The target is a single-stranded DNA-binding protein from Butyricimonas: MIKVIATGNIGKDAELKQIGGNNYACFSIAITEKVKGESRTTWVDVVKHDKEGKLTPYLKKGVRVQVIGKPTTSGYMNKNGDIVSTLTIWVMNELEFQGGMKKEEGNGGGLDNIPQDDIDNLPF

The starting design is a 67-residue helical minibinder: SERLRDEVTDLLIFGDDEEQAAAFRLLRRNGVTDLREFIEEVAKDSEPARRMFLGHLEAFEAAEAAS

Here is the predicted structure of the unmutated complex.
Amino acid sequence: MIKVIATGNIGKDAELKQIGGNNYACFSIAITEKVKGESRTTWVDVVKHDKEGKLTPYLKKGVRVQVIGKPTTSGYMNKNGDIVSTLTIWVMNELEFQGGMKKEEGNGGGLDNIPQDDIDNLPF
Amino acid sequence: SERLRDEVTDLLIFGDDEEQAAAFRLLRRNGVTDLREFIEEVAKDSEPARRMFLGHLEAFEAAEAAS
């Protein structure tokens, strides 16, 4: 069994999708790190079990989350003919909001300009 | 049934190799003869799910062939 832990900022509002009749919140997170003084942003896809769809409305652009789940990898060819690898993290229960406000210090680039004001009213 | 579909889907996504194999055997016991067709239907709206489930089916079939 492989599990991964990822922390990052949501790039676009999550969509609720059905797989086999169950509901899942689908979104991507930007993970920004500095390597030898350069910022790198890694995008990972997240599929979070959300049976009643109650979590999905809170997974808004710019919200910072930590997820723990099972990884899968895939490749696809983009419109330029390049092969792009994708990491998807499948999450049953382990999603945690990382506070009510965006940190002011740079997290190394990525979505540094994402507004944080929509997360102030989260119900937890 | 819808309950069977929901149960199998959760096992295929979150289960280990033993639980995934049990899910496919459960489908067979309940009259599903074409496991690939089942996967294409339940995952028709999610390419990542479809790819995952087909990979699990291949591993299940390989394990059966080796026994």

The site lies mostly on the target's strands, where I19, Y24, W90 and V91 offer hydrophobic surface, with polar residues such as N22 and K70 and the loop residues G20 and M92 nearby. The binder meets it mainly with helices 1 and 4. Every structure and outcome here comes from computer prediction, and none is measured. Each trial is compared with the parent sequence, the best design up to that point, and all replacements are in the binder.

## Trial 1: V42→T + P48→K

V42 in helix 3 touches the target's G20 and shares a backbone hydrogen bond with it, while P48 in helix 4 rests on the target's W90. What does V42→T + P48→K do?

The pair is predicted to bind far more tightly, and both replacements enter the parent sequence. T42 keeps the backbone bond. K48 lies against the target's W90 and F124, forms a salt bridge with D45, and hydrogen-bonds to T88 and the P123 backbone. These contacts suggest a role for lysine, though this trial cannot separate the two changes.

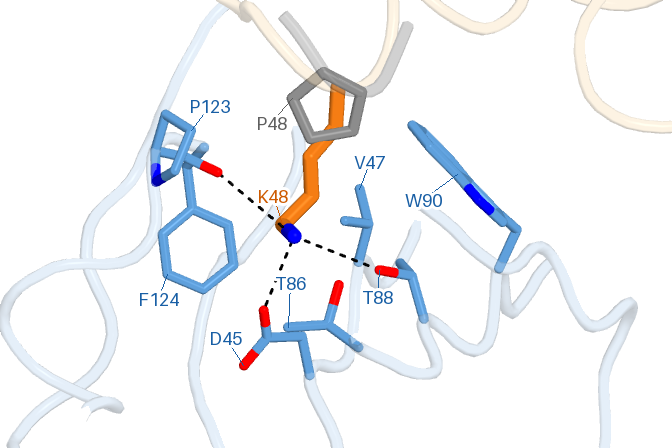
P48→K near target D45, T88 and W90, with the old side chain gray, the new one orange and target residues blue. In every panel, a dashed line is a polar contact in that particular model; the text follows the consensus of the predictions, so the two can differ.

## Trial 2: E47→D + M52→D

In helix 4, E47 touches the target's P123 and bonds backbone to backbone with F124, and M52 sits on W90. How does E47→D + M52→D fare?

It scores below the parent sequence. D47 has no lasting contact, and D52 still meets W90, probably a poor neighbor for a carboxylate. Either replacement could be responsible.

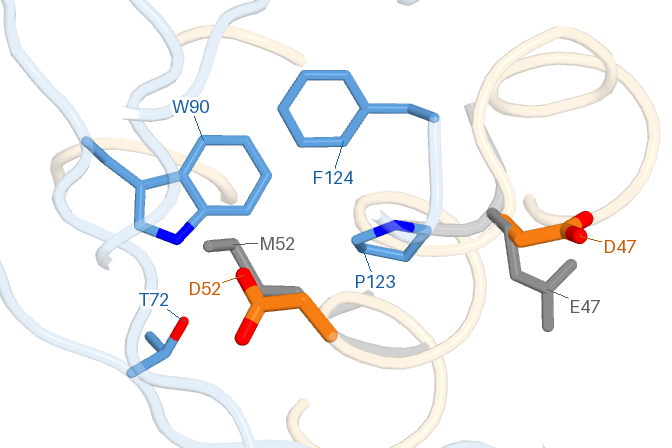
E47→D + M52→D with target W90, P123 and F124.

## Trial 3: K48→R

K48 engages the target's D45, T88, W90, P123 and F124. What happens with K48→R, which keeps the charge?

Binding is predicted to be weaker. Arginine retains the salt bridge, the T88 hydrogen bond and the W90 contact, but loses P123 and F124. Lysine's slimmer tip may fit better beside the end of the target chain.

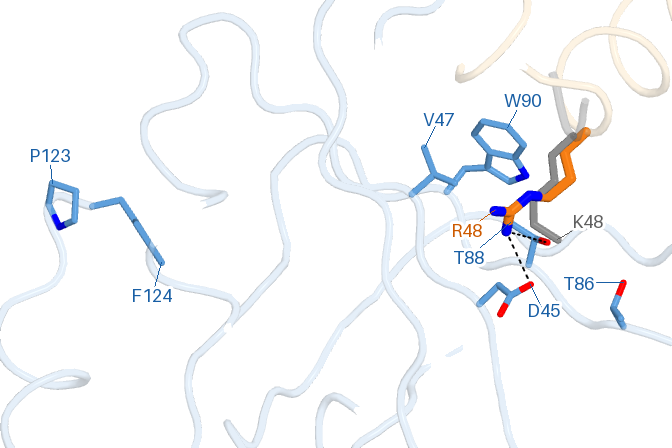
K48→R among target D45, T88, W90, P123 and F124.

## Trial 4: K48→E

And what of K48→E, which reverses the charge paired with the target's D45?

This is predicted to impair binding. Glutamate still reaches the target's T88 and W90 but not D45, P123 or F124, and the binder's F53 leaves the target's I19. Repulsion from D45 is a likely contributor.

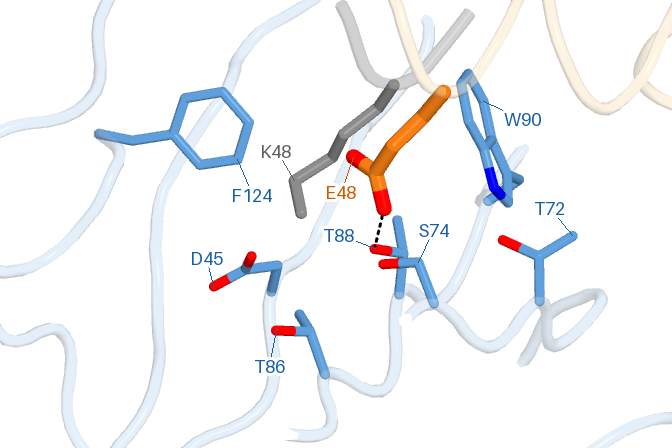
K48→E beside target D45, T88 and W90.

## Trial 5: F14→H

F14 in helix 1 nestles against the target's Y24, W90, V91 and M92. What is the effect of F14→H?

The replacement is predicted to be harmful. Histidine keeps V91 and M92 but loses both aromatic partners, suggesting that this patch prefers a larger, less polar ring.

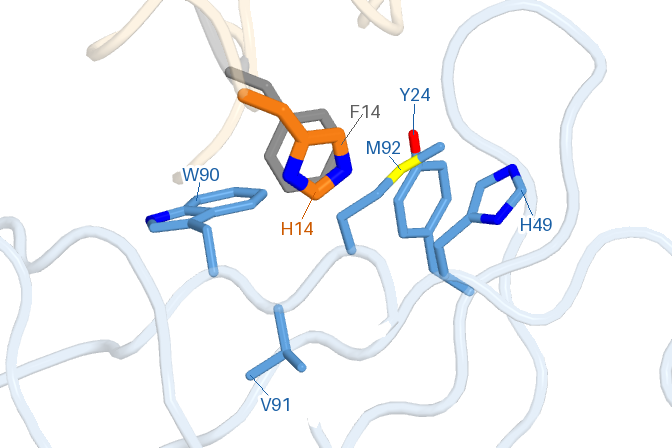
F14→H with target Y24, W90, V91 and M92.

## Trial 6: F53→Q

F53 in helix 4 leans on the target's I19. How does F53→Q compare?

It scores far below the parent sequence, despite new hydrogen bonds from helix 1 to the target's G20 and H49. Glutamine only grazes I19, so nonpolar cover there appears to matter. The phenylalanine may also support the binder's own fold.

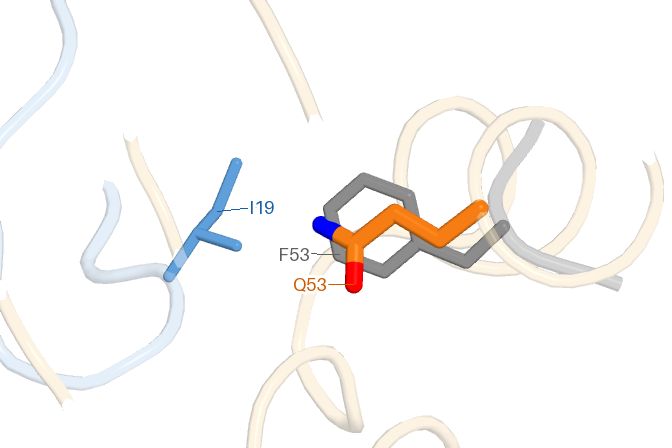
F53→Q next to target I19.

## Trial 7: I13→V

I13 in helix 1 contacts the target's Y24 and W90, and its backbone hydrogen-bonds to K70. What follows from I13→V, one carbon shorter?

The variant is predicted to bind more weakly. Valine holds on to W90 and K70 but seems too short for Y24. The binder's K48 also loses its hydrogen bond to the target's T88.

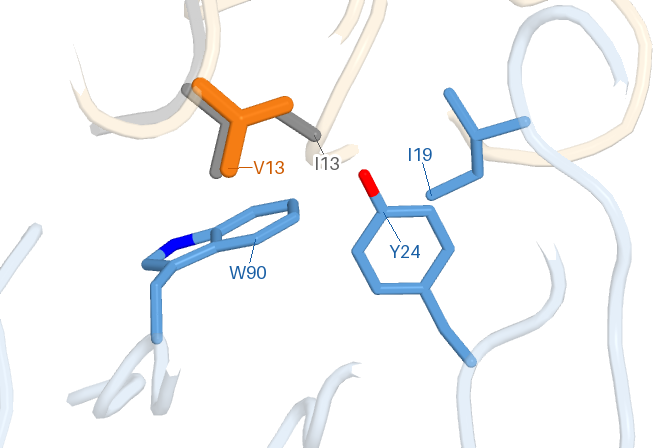
I13→V near target I19, Y24 and W90.

## Trial 8: E47→F + K48→W

E47 and K48 both touch the target's P123 and F124, and K48 also meets D45, T88 and W90. What do the aromatic rings of E47→F + K48→W bring?

They are predicted to impair binding severely, and the binder can no longer be placed reliably. Losing lysine's salt bridge is a plausible cause, but the two effects cannot be untangled.

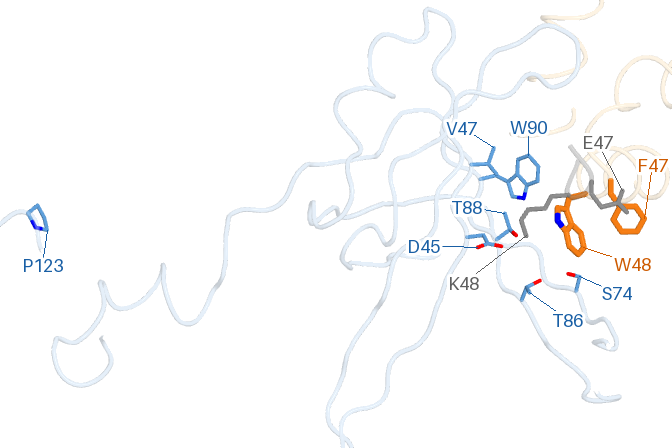
E47→F + K48→W with target D45, T88, W90 and P123.

## Trial 9: S46→F

S46, in the loop before helix 4, touches only the target's I19. What does S46→F change?

It is predicted to improve binding and joins the parent sequence. Phenylalanine spreads across the target's K17, I19, C26, V47 and W90, apparently filling a largely hydrophobic hollow that serine leaves open. Elsewhere, the binder's D6 gains a hydrogen bond to the target's N22, while some packing against G20 and D45 is lost.

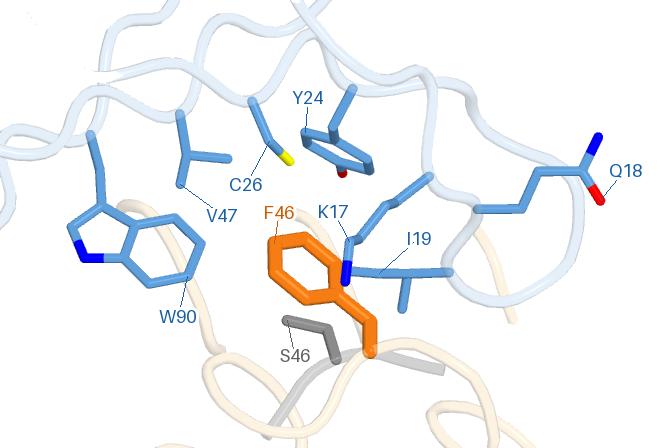
S46→F among target K17, I19, C26, V47 and W90.

## Trial 10: Q20→E

The binder's Q20, in helix 2, just brushes the target's K70. How does Q20→E turn out?

It scores about level with the parent sequence, which keeps glutamine. Glutamate forms a salt bridge with K70, while the binder's D6 loses its bond to N22. The bridge may only repay the cost of drawing both charges away from water.

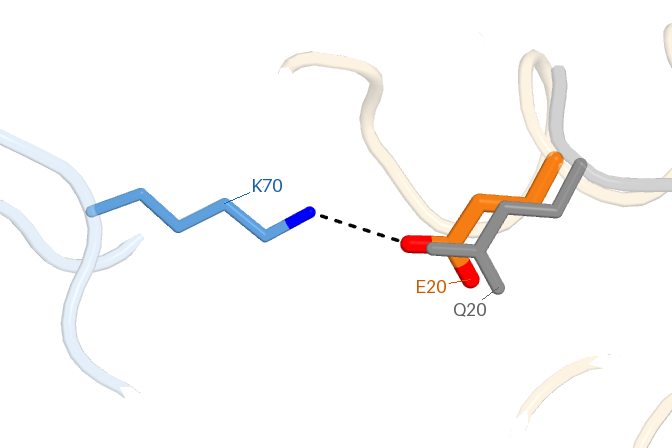
Q20→E beside target K70.

## Trial 11: I13→D + F46→W

I13 sits on the target's Y24 and W90, and F46 occupies the hollow by I19 and V47. What comes of I13→D + F46→W?

Predicted binding is much weaker, with no trustworthy arrangement of the complex. Aspartate may be costly to bury against aromatic rings, tryptophan may be too big for the hollow, or both.

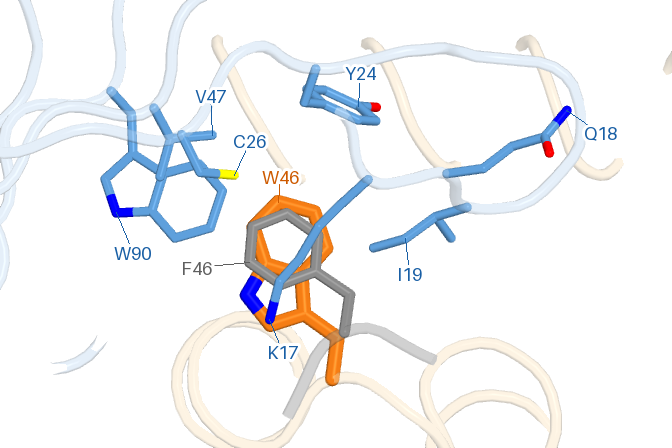
F46→W with target K17, I19, C26, V47 and W90.

## Trial 12: I13→R

What if I13→R alone puts a positive charge where isoleucine meets the target's Y24 and W90?

It is predicted to be very harmful, and the binder's position becomes uncertain. Arginine can stack on aromatic rings, but here its length and charge probably disrupt a snug nonpolar fit.

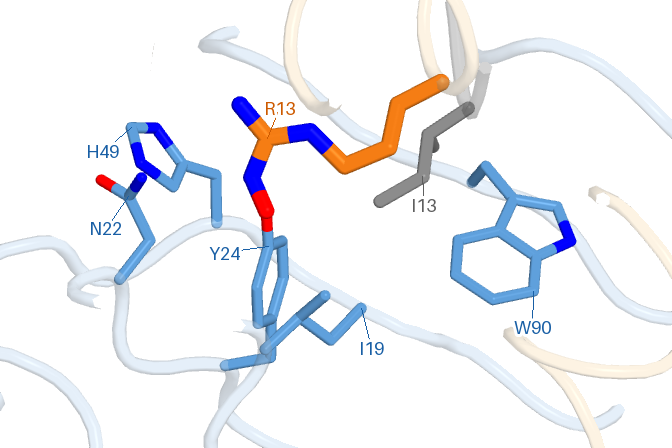
I13→R near target Y24, H49 and W90.

## Trial 13: Q20→N

The binder's Q20 makes only glancing contact with the target's K70. What does shortening it with Q20→N do?

The variant scores below the parent sequence. Asparagine finds no stable partner, and the binder's D6 loses its bond to N22. That bond also disappears with Q20→E at no evident cost, so the contacts do not explain this result well.

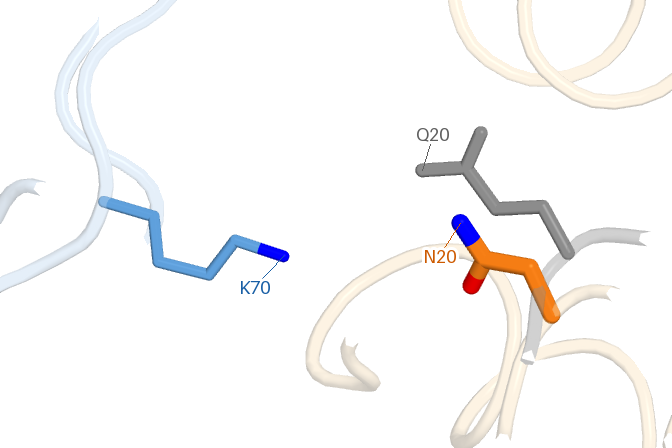
Q20→N beside target K70.

## Trial 14: A49→D

A49 in helix 4 lies against the target's I19. How is A49→D received?

It is predicted to bind far more weakly, and no dependable model of the complex emerges. A larger, charged group probably has neither room nor a partner beside I19.

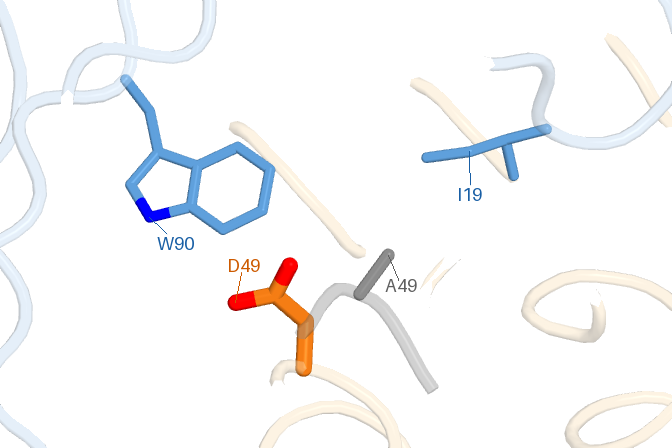
A49→D, laid onto the parent's pose, with target I19 and W90.

## Trial 15: F46→M

F46 contacts the target's K17, I19, C26, V47 and W90. What happens when F46→M trades the ring for a flexible chain?

The replacement is predicted to be harmless but no real gain, so F46 stays. Methionine reaches the same residues plus Y24, although the binder's D6 loses its bond to N22. The hollow seems to need hydrophobic bulk, aromatic or not.

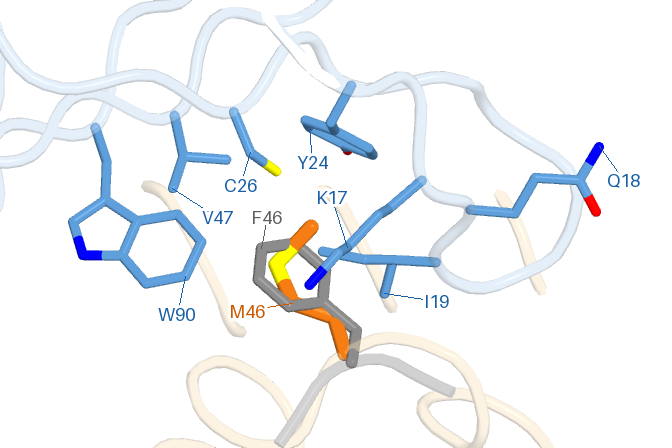
F46→M among target K17, I19, Y24, C26, V47 and W90.

## Trial 16: I13→W + F14→M

I13 and F14 together cover the target's Y24, W90, V91 and M92. Where does I13→W + F14→M leave the design?

It scores far below the parent sequence, and its placement is too doubtful to read contacts from. Tryptophan may crowd position 13, though losing the F14 ring could also contribute.

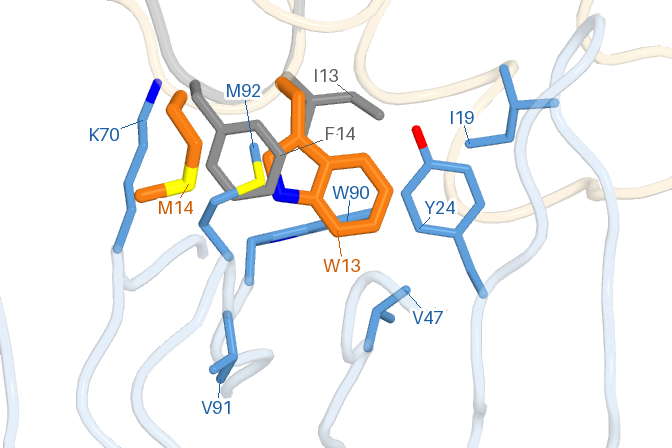
I13→W + F14→M with target Y24, W90, V91 and M92.

## Trial 17: T9→L

T9 in helix 1 touches the target's I19. What is the result of T9→L?

Leucine is predicted to be helpful and is carried into the parent sequence. It touches the same residue, while the binder's I13 loses its backbone bond to K70. The contacts alone do not explain the gain, but a wholly nonpolar side chain may suit I19 better.

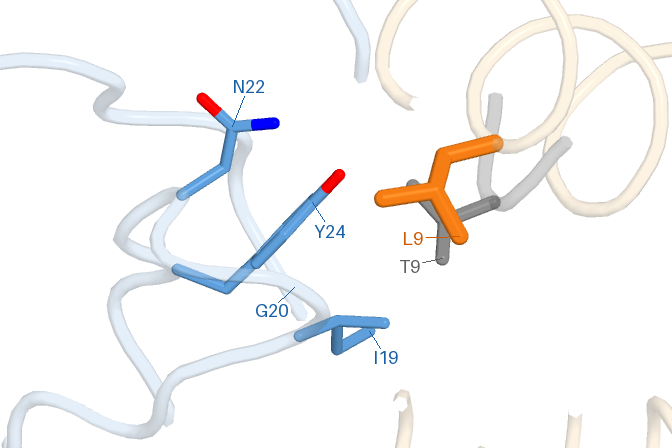
T9→L near target I19, G20, N22 and Y24.

## Trial 18: D16→N

D16, in the loop after helix 1, scarcely reaches the target's M1. What does removing its charge with D16→N do?

Predicted binding is essentially unchanged, and the parent sequence keeps D16. Asparagine also just skims M1, suggesting that this position is peripheral.

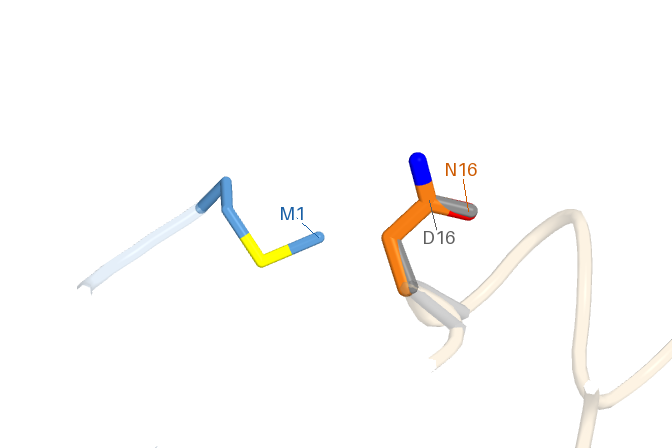
D16→N next to target M1.

## What the target wants

The best design carries T9→L + V42→T + S46→F + P48→K. Its interface is modelled with confidence, and it is predicted to bind far more tightly than the starting design.

Its sequence is: SERLRDEVLDLLIFGDDEEQAAAFRLLRRNGVTDLREFIEETAKDFEKARRMFLGHLEAFEAAEAAS

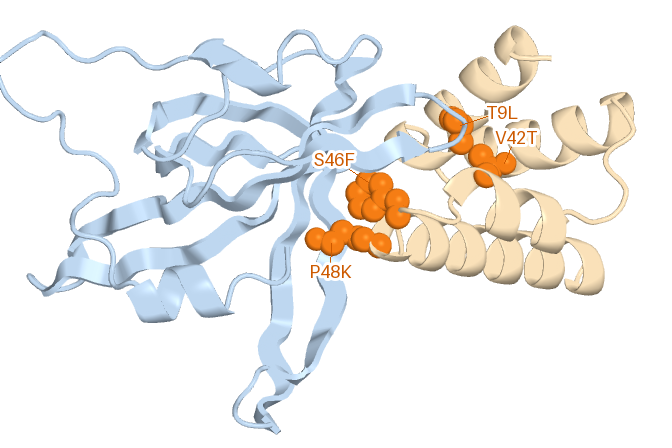
The final complex, with the target pale blue, the binder pale orange and side chains that differ from the start as orange spheres.

The predictions favor closely fitted hydrophobic cover over the target's I19, Y24 and W90. Binder residues L9, A49 and F53 surround I19, and phenylalanine or methionine at position 46 fills the neighboring hollow. Isoleucine at 13 and phenylalanine at 14 suit the patch around Y24, W90, V91 and M92, with the binder's M52 also resting on W90.

Among polar contacts, they favor lysine at 48, reaching the target's D45, T88 and F124, over arginine or glutamate. The modelled complex also retains backbone hydrogen bonds from binder positions 42 and 15 to the target's G20 and K70, respectively.

They disfavor charged or polar replacements at binder positions 13, 14, 49 and 53, and shorter side chains at 13 and 20. Tryptophan at 13, 46 or 48 is suspect, though each appears only alongside another replacement. Changing the charge at the rim, at 16 or 20, brings no predicted gain, even when it adds a salt bridge.